Scientist: The target is a ketohydroxyglutarate aldolase from a Chitinophagaceae bacterium, possibly just one domain of it: MSDKNQKKFIAVVDENQTDKINEIAEQLKKEGAKIDQVLSFTGIITGSTPNLQKLNKVDGVKSVEEDRENYAL

The starting binder is a nanobody: QVQLQESGGGLVQAGGSLRLSCAASGITSSRPIYAWYRQTPGKQRERIAIILPSGKPYYVDSVKGRFTISRDDAKNTMYLQMNSLIPEDTAVYYCNLLVWRDSPLEAFWGRGTQVTVSS

In silico complex, binder last:
Amino acid sequence: MSDKNQKKFIAVVDENQTDKINEIAEQLKKEGAKIDQVLSFTGIITGSTPNLQKLNKVDGVKSVEEDRENYAL
Amino acid sequence: QVQLQESGGGLVQAGGSLRLSCAASGITSSRPIYAWYRQTPGKQRERIAIILPSGKPYYVDSVKGRFTISRDDAKNTMYLQMNSLIPEDTAVYYCNLLVWRDSPLEAFWGRGTQVTVSS
Repeated sequence: MSDKNQKKFIAVVDENQTDKINEIAEQLKKEGAKIDQVLSFTGIITGSTPNLQKLNKVDGVKSVEEDRENYAL
Repeated sequence: QVQLQESGGGLVQAGGSLRLSCAASGITSSRPIYAWYRQTPGKQRERIAIILPSGKPYYVDSVKGRFTISRDDAKNTMYLQMNSLIPEDTAVYYCNLLVWRDSPLEAFWGRGTQVTVSS
């Protein structure tokens, strides 16, 4: 129906798994995420998803939060 | 332009406390992601604490329960309260800022502040 179910997110990669950040990003895509940025040095992945809860289950992801402040950008 | 200034480092005895500050200027429209890193000679920088725009903090296990990251968005400043310090906490501590500047996220770094914990 509509892309209005897409939520922008910020994912924090576990500090000890930042060397695997591209693999983690691929796993997020498999869980339905569209990836915007992968910041390998800082361990941050940004993107959008219809389901934030699925992303929290990905190994190597320490936290996923909705990014409501930066939707328009 | 974005500029970062760390302060609050120094020499402290084991068991003691320090409070680091990172003042940011040039941030205009978005609320940044703040983080603290530390580095010992010969090793890569380690992210030890991060605080998201929501105000939610996350820590590595080695500092959890002893260190507290916080932010004051009115002052564009973040803090790291370091309690129960041990000699293994000795390092240069760096402020890190991620901001949306015309998309995508851009990273900015402070010059670092030395923390030395004596036994």

How does it sit?

Colleague: All structures and outcomes here are computed predictions, with no binding measured. Numbering runs sequentially along each chain, without an antibody scheme. The nanobody lies across the target's strands and neighboring loops. Its CDR1 reaches target I10 and E69, while CDR2 covers I10, V12, I44, K62, S63 and E65. CDR3 meets I10, Q37, L39, T42 and D67, and the framework contacts V13, E15, F41 and T42.

Scientist: What does L98I do in the binder's CDR3?

Colleague: Predicted binding is about the same. Leucine rests against target T42, and isoleucine adds L39 and I44. Binder R101 also gains a salt bridge to target D67, among other shifts, but the extra contacts bring no advantage. The starting design remains the current lead.

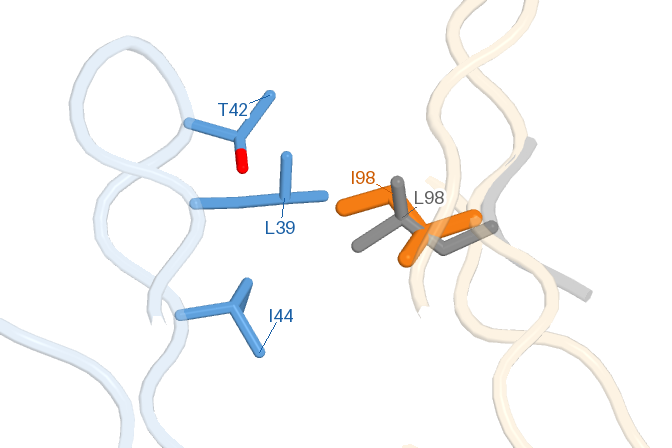
L98I beside target L39, T42 and I44, with the old side chain gray, the new one orange and target residues blue. Throughout, dashed lines are the polar contacts of just the one model drawn; the description keeps to bonds found in a majority of the models.

Scientist: And I33V, in CDR1?

Colleague: The predicted effect is negative. Isoleucine sits against target I10, whereas valine, a carbon shorter, hardly reaches it. That hydrophobic contact seems to need the longer side chain, so I33 stays.

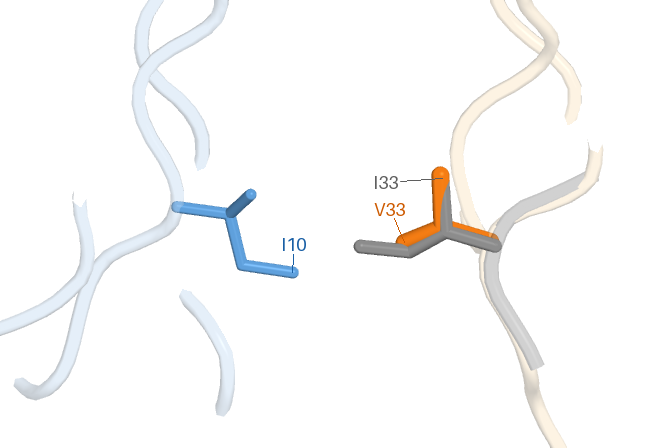
I33V with target I10.

Scientist: What about P104R, in CDR3?

Colleague: That is a predicted gain. Arginine keeps proline's contact with target Q37 and adds a hydrogen bond to the backbone of D36. A long, positive side chain may suit this polar, acidic spot, though removing proline also frees the loop's backbone. This variant becomes the current lead.

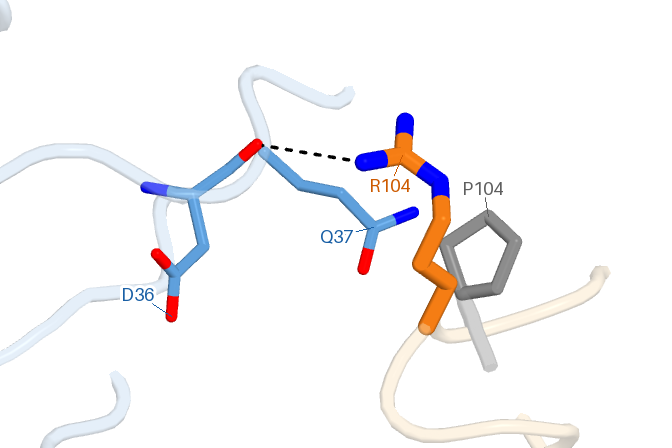
P104R with target D36 and Q37.

Scientist: How does P53L fare in CDR2?

Colleague: It is predicted to bind more weakly than the current lead. Proline lies against target I10, but leucine only grazes the acidic E65, D67 and E69. Binder W100 gains target N70, while the salt bridge from binder R31 to D67 and the R104 bond to D36 disappear. Proline's compact ring probably helps shape the loop against I10, and it stays.

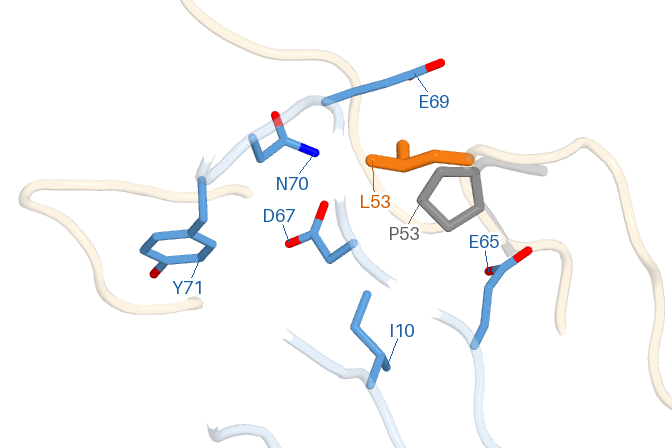
P53L with target I10, E65, D67, E69, N70 and Y71.

Scientist: What happens with L105G, in CDR3?

Colleague: There is a large predicted loss, so leucine is kept. Glycine preserves the backbone hydrogen bond to target Q37 but has no side chain to cover L39. Binder L98 also loses target T42, and R104 loses D36 and Q37. The leucine apparently anchors this stretch, which a flexible glycine cannot do.

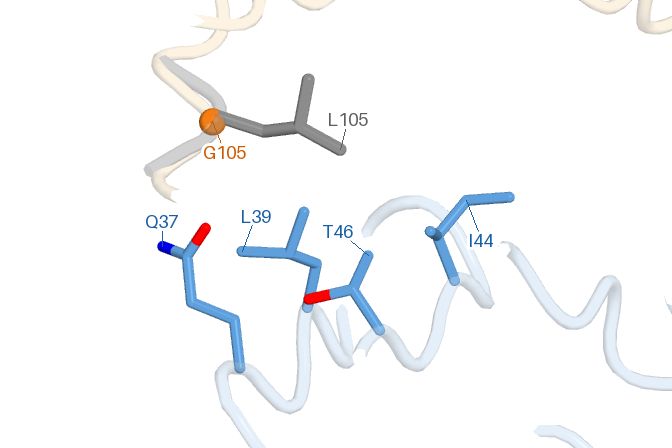
L105G with target Q37, L39, I44 and T46.

Scientist: And R101I, in the same loop?

Colleague: The predicted effect is neutral, and the current lead stands. Neither side chain engages the target consistently. Binder E46 comes near the similarly charged target E15, and the R104 bond to D36 drops out without evident cost, suggesting that bond is dispensable.

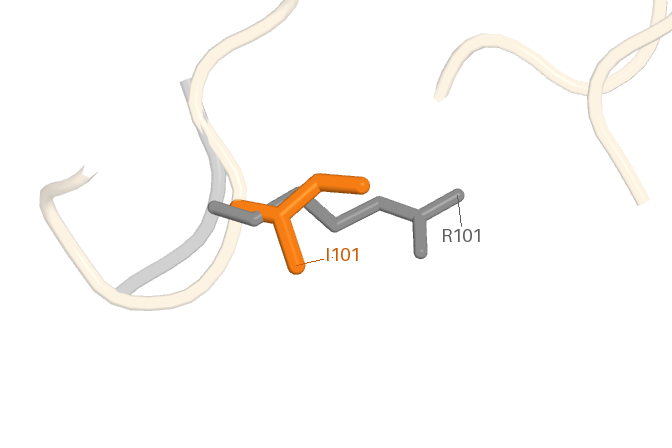
R101I, with no target residue close enough to draw.

Scientist: What does L52W do in CDR2?

Colleague: It is predicted to impair binding severely. Tryptophan retains leucine's contacts with target V12 and E65, adds I10 and hydrogen-bonds to S63. But its neighbors pay: binder P53 loses I10, S54 its hydrogen bond to E65, and R31 its salt bridge to D67. The bulky ring probably displaces them, and new contacts from binder L105 don't compensate. Leucine stays.

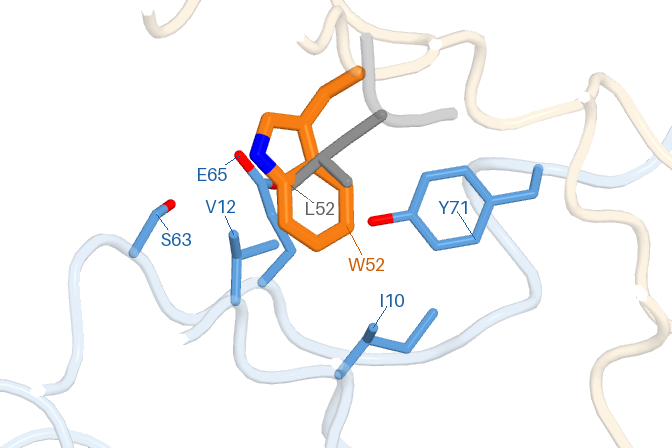
L52W with target I10, V12, S63, E65 and Y71.

Scientist: How about K56A, also in CDR2?

Colleague: Predicted binding holds level. Lysine and alanine both merely brush target E65, so the opposite charges seem to contribute little here. The mutation isn't carried forward.

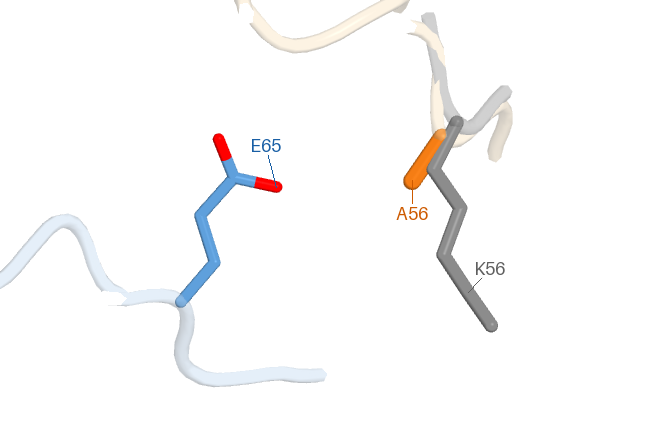
K56A with target E65.

Scientist: And I50N, in that loop too?

Colleague: Predicted binding is weaker. Isoleucine nestles against target I44, while asparagine only skims V12 and I44, and the salt bridge from binder R31 to target D67 goes. A polar amide is probably a poor partner for these nonpolar side chains, so I50 remains.

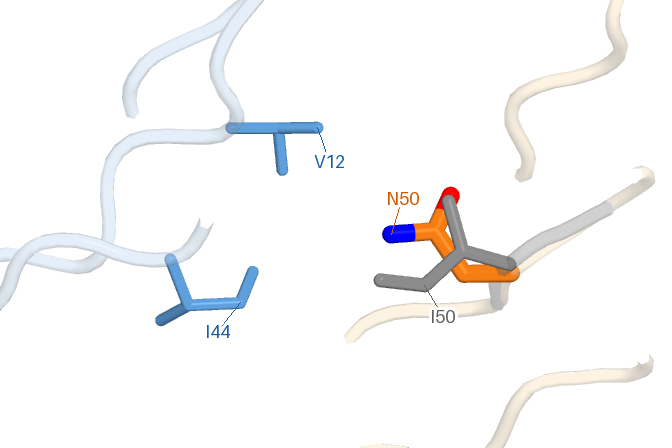
I50N with target V12 and I44.

Scientist: What comes of Y58L, in CDR2?

Colleague: This variant is predicted to bind more tightly. Tyrosine contacts target K62 and S63, hydrogen-bonding to the latter. Leucine gives up that bond but keeps both contacts and adds V12. Binder K56 now bonds to S63, and W100 reaches target N70. Better hydrophobic packing at V12 is a plausible reason. The current lead now carries P104R+Y58L.

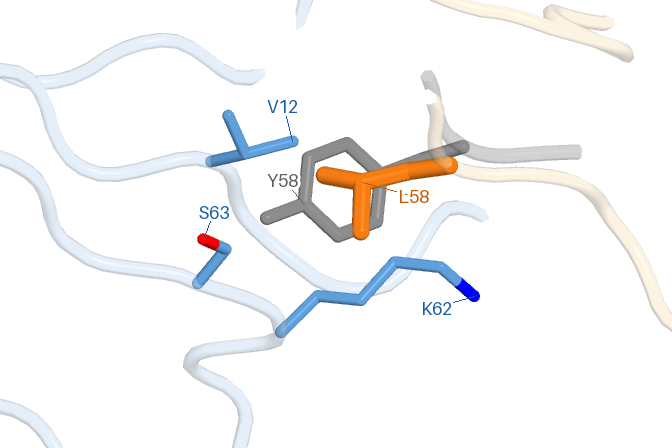
Y58L with target V12, K62 and S63.

Scientist: What about P57A, next door?

Colleague: There is no appreciable predicted change. Neither proline nor alanine holds a contact with the target, and the ring's rigidity seems unnecessary here. The current lead is unchanged.

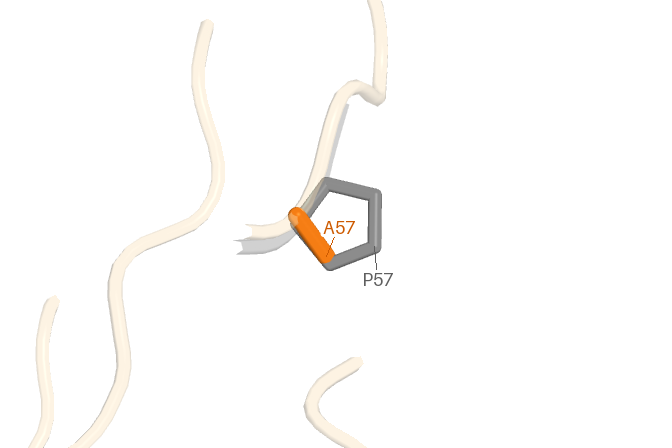
P57A, with no target residue near enough to show.

Scientist: And T28I, in CDR1?

Colleague: The predicted effect is neutral, so it isn't adopted. Both residues stay clear of the target, leaving the added hydrophobicity without a partner. Binder framework residues R45 and W109 lose contact with target F41, at no apparent cost.

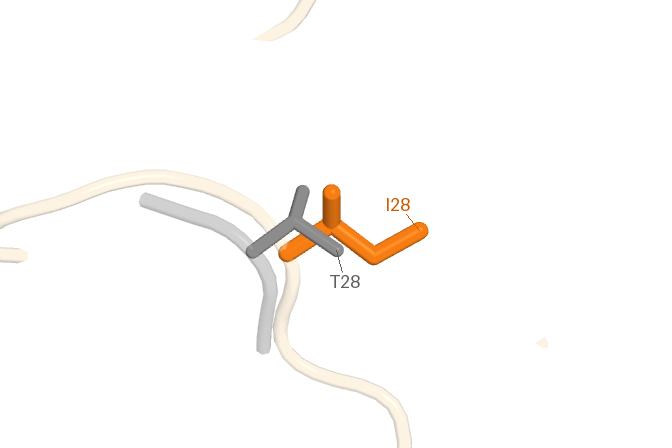
T28I, with no target residue within drawing range.

Scientist: How does P32D do in the same loop?

Colleague: It is predicted to bind about as well as the current lead, which stays. Neither proline nor aspartate makes a lasting target contact, which may be why the new charge is tolerated. Binder W100 lets go of target N70.

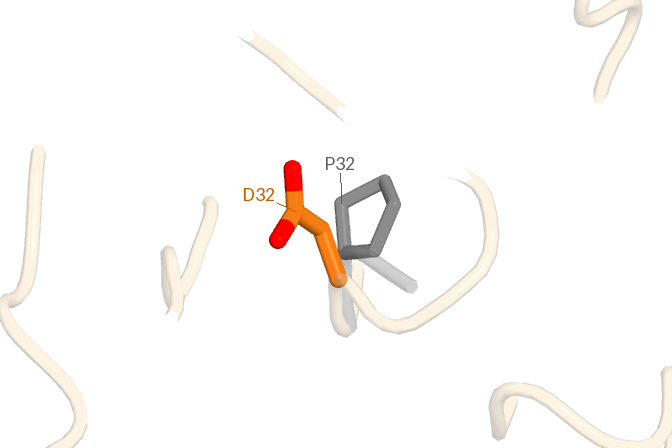
P32D, with no target residue close enough to draw.

Scientist: What does L52E give, in CDR2?

Colleague: Neither a predicted gain nor a loss, and leucine is retained. Glutamate loses target V12 and sits against the equally negative E65, but hydrogen-bonds to S63 in place of binder K56. Binder P53 shifts from I10 to E65 and D67, and Y37 bonds to the backbone of target T42. These changes may offset each other. Set beside tryptophan, this suggests that bulk matters more than polarity at position 52.

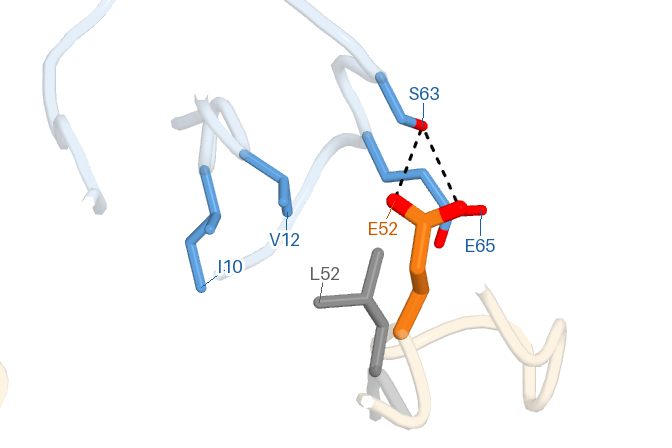
L52E with target I10, V12, S63 and E65.

Scientist: And R104K, in CDR3?

Colleague: Predicted binding is essentially unchanged. Both side chains lie against target Q37, and in this background neither holds a bond to D36. Binder W100 loses target N70. Either long, positive residue seems to serve, so the earlier gain probably doesn't depend on that bond. Arginine stays.

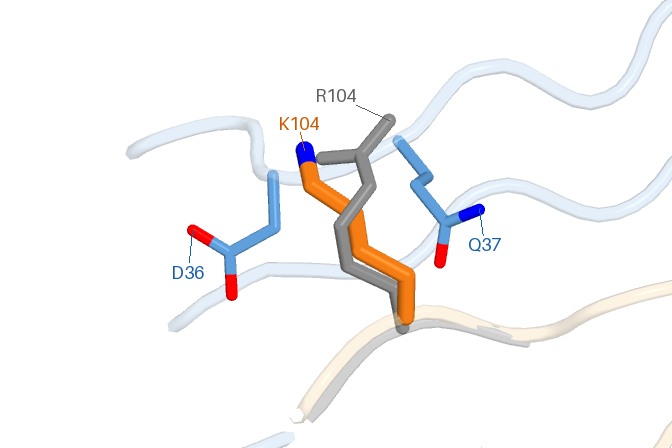
R104K with target D36 and Q37.

Scientist: What about S30N, in CDR1?

Colleague: It makes no real predicted difference and isn't kept. Both small polar residues are just at the margin of target E69. Binder R31 gains a contact with target D67, without benefit.

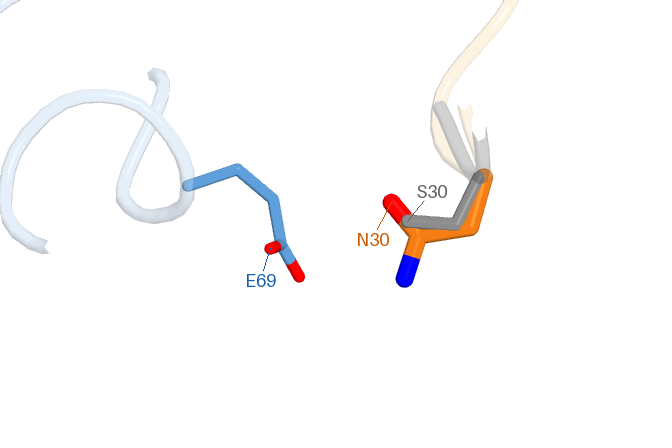
S30N with target E69.

Scientist: How does Y59F fare in CDR2?

Colleague: The predicted effect is neutral, so tyrosine remains. This position hydrogen-bonds to target K62 through its own backbone, which phenylalanine does equally well without the hydroxyl. Binder P53 and S54 pick up target Y71, while W100 loses N70.

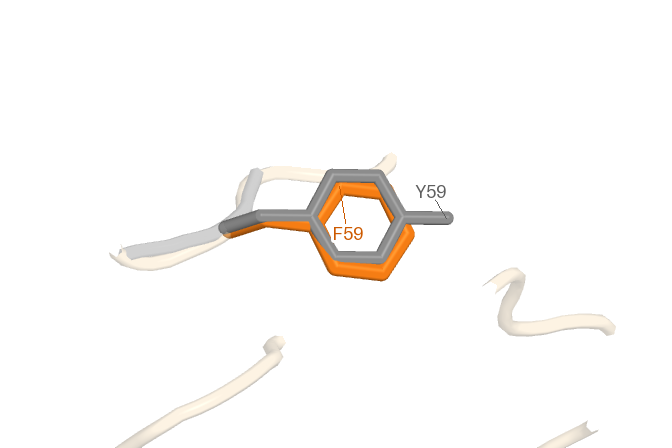
Y59F, with no target residue close enough to be drawn.

Scientist: And L58Q, beside it?

Colleague: That is a predicted loss. Of leucine's partners on the target, V12, K62 and S63, glutamine keeps only K62, and binder K56 loses its bond to S63. Leucine outdoes both tyrosine and glutamine and is the only one to engage V12, which supports the hydrophobic explanation. It stays.

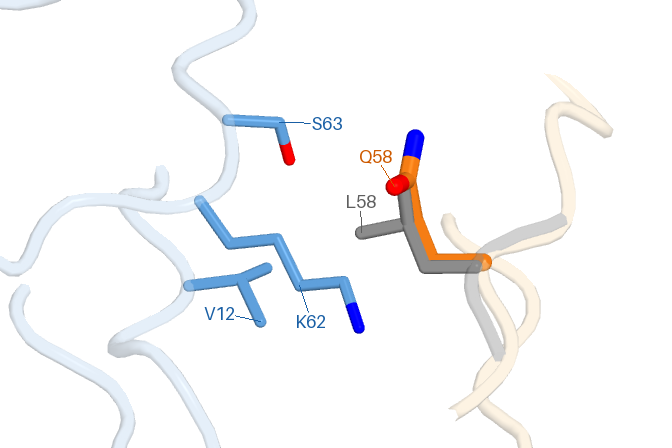
L58Q with target V12, K62 and S63.

Scientist: What does L98I do in the P104R+Y58L background?

Colleague: Predicted binding again stays level, and leucine is kept. This time leucine covers target L39, T42 and I44, while isoleucine contacts only T42, and binder W100 loses target I10. The pattern at position 98 has reversed with the same outcome, so these contact differences don't explain the result. Either isomer appears to fit.

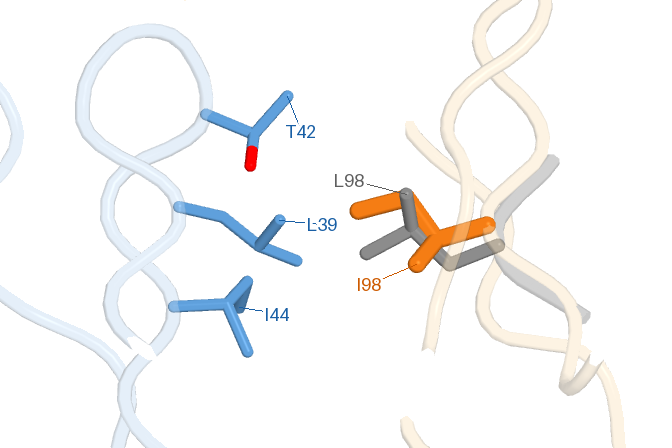
L98I with target L39, T42 and I44.

Scientist: Which design comes out best overall?

Colleague: The one carrying P104R+Y58L. Its predicted binding is much stronger than the starting design's, and its interface is modelled with confidence. The sequence is: QVQLQESGGGLVQAGGSLRLSCAASGITSSRPIYAWYRQTPGKQRERIAIILPSGKPLYVDSVKGRFTISRDDAKNTMYLQMNSLIPEDTAVYYCNLLVWRDSRLEAFWGRGTQVTVSS

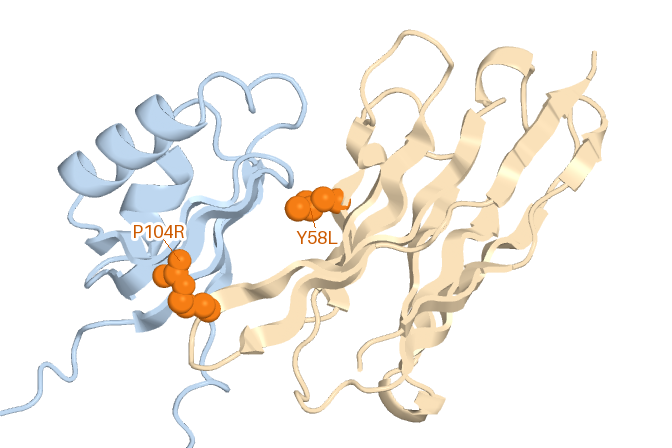
The whole final complex, with the target pale blue, the binder pale orange and the side chains that differ from the start as orange spheres.

Scientist: So what does this target want from a binder?

Colleague: The predictions favor well-fitted nonpolar side chains over its strands: binder I33 and P53 against target I10, I50 and L58 against V12, and L105 against L39. Leucine or isoleucine works at 98, near target T42. Position 104 favors arginine or lysine beside target Q37, and position 52 accepts leucine or glutamate.

Hydrogen bonds surround this core, from binder R47 to the target backbone at V13 and T42, from S54 to E65, and from the backbones of Y59 and L105 to K62 and Q37. Binder W100 spans target I10, T46, D67 and N70, though neither it, R47 nor S54 is varied here. The mutations tried at 28, 30, 32, 56, 57, 59 and 101 make little predicted difference.

The predictions argue against shortening 33, stripping the side chain from 105, swapping proline 53 for leucine, putting polar amides at 50 or 58, and forcing a bulky ring into 52, where added contacts come at the neighbors' expense.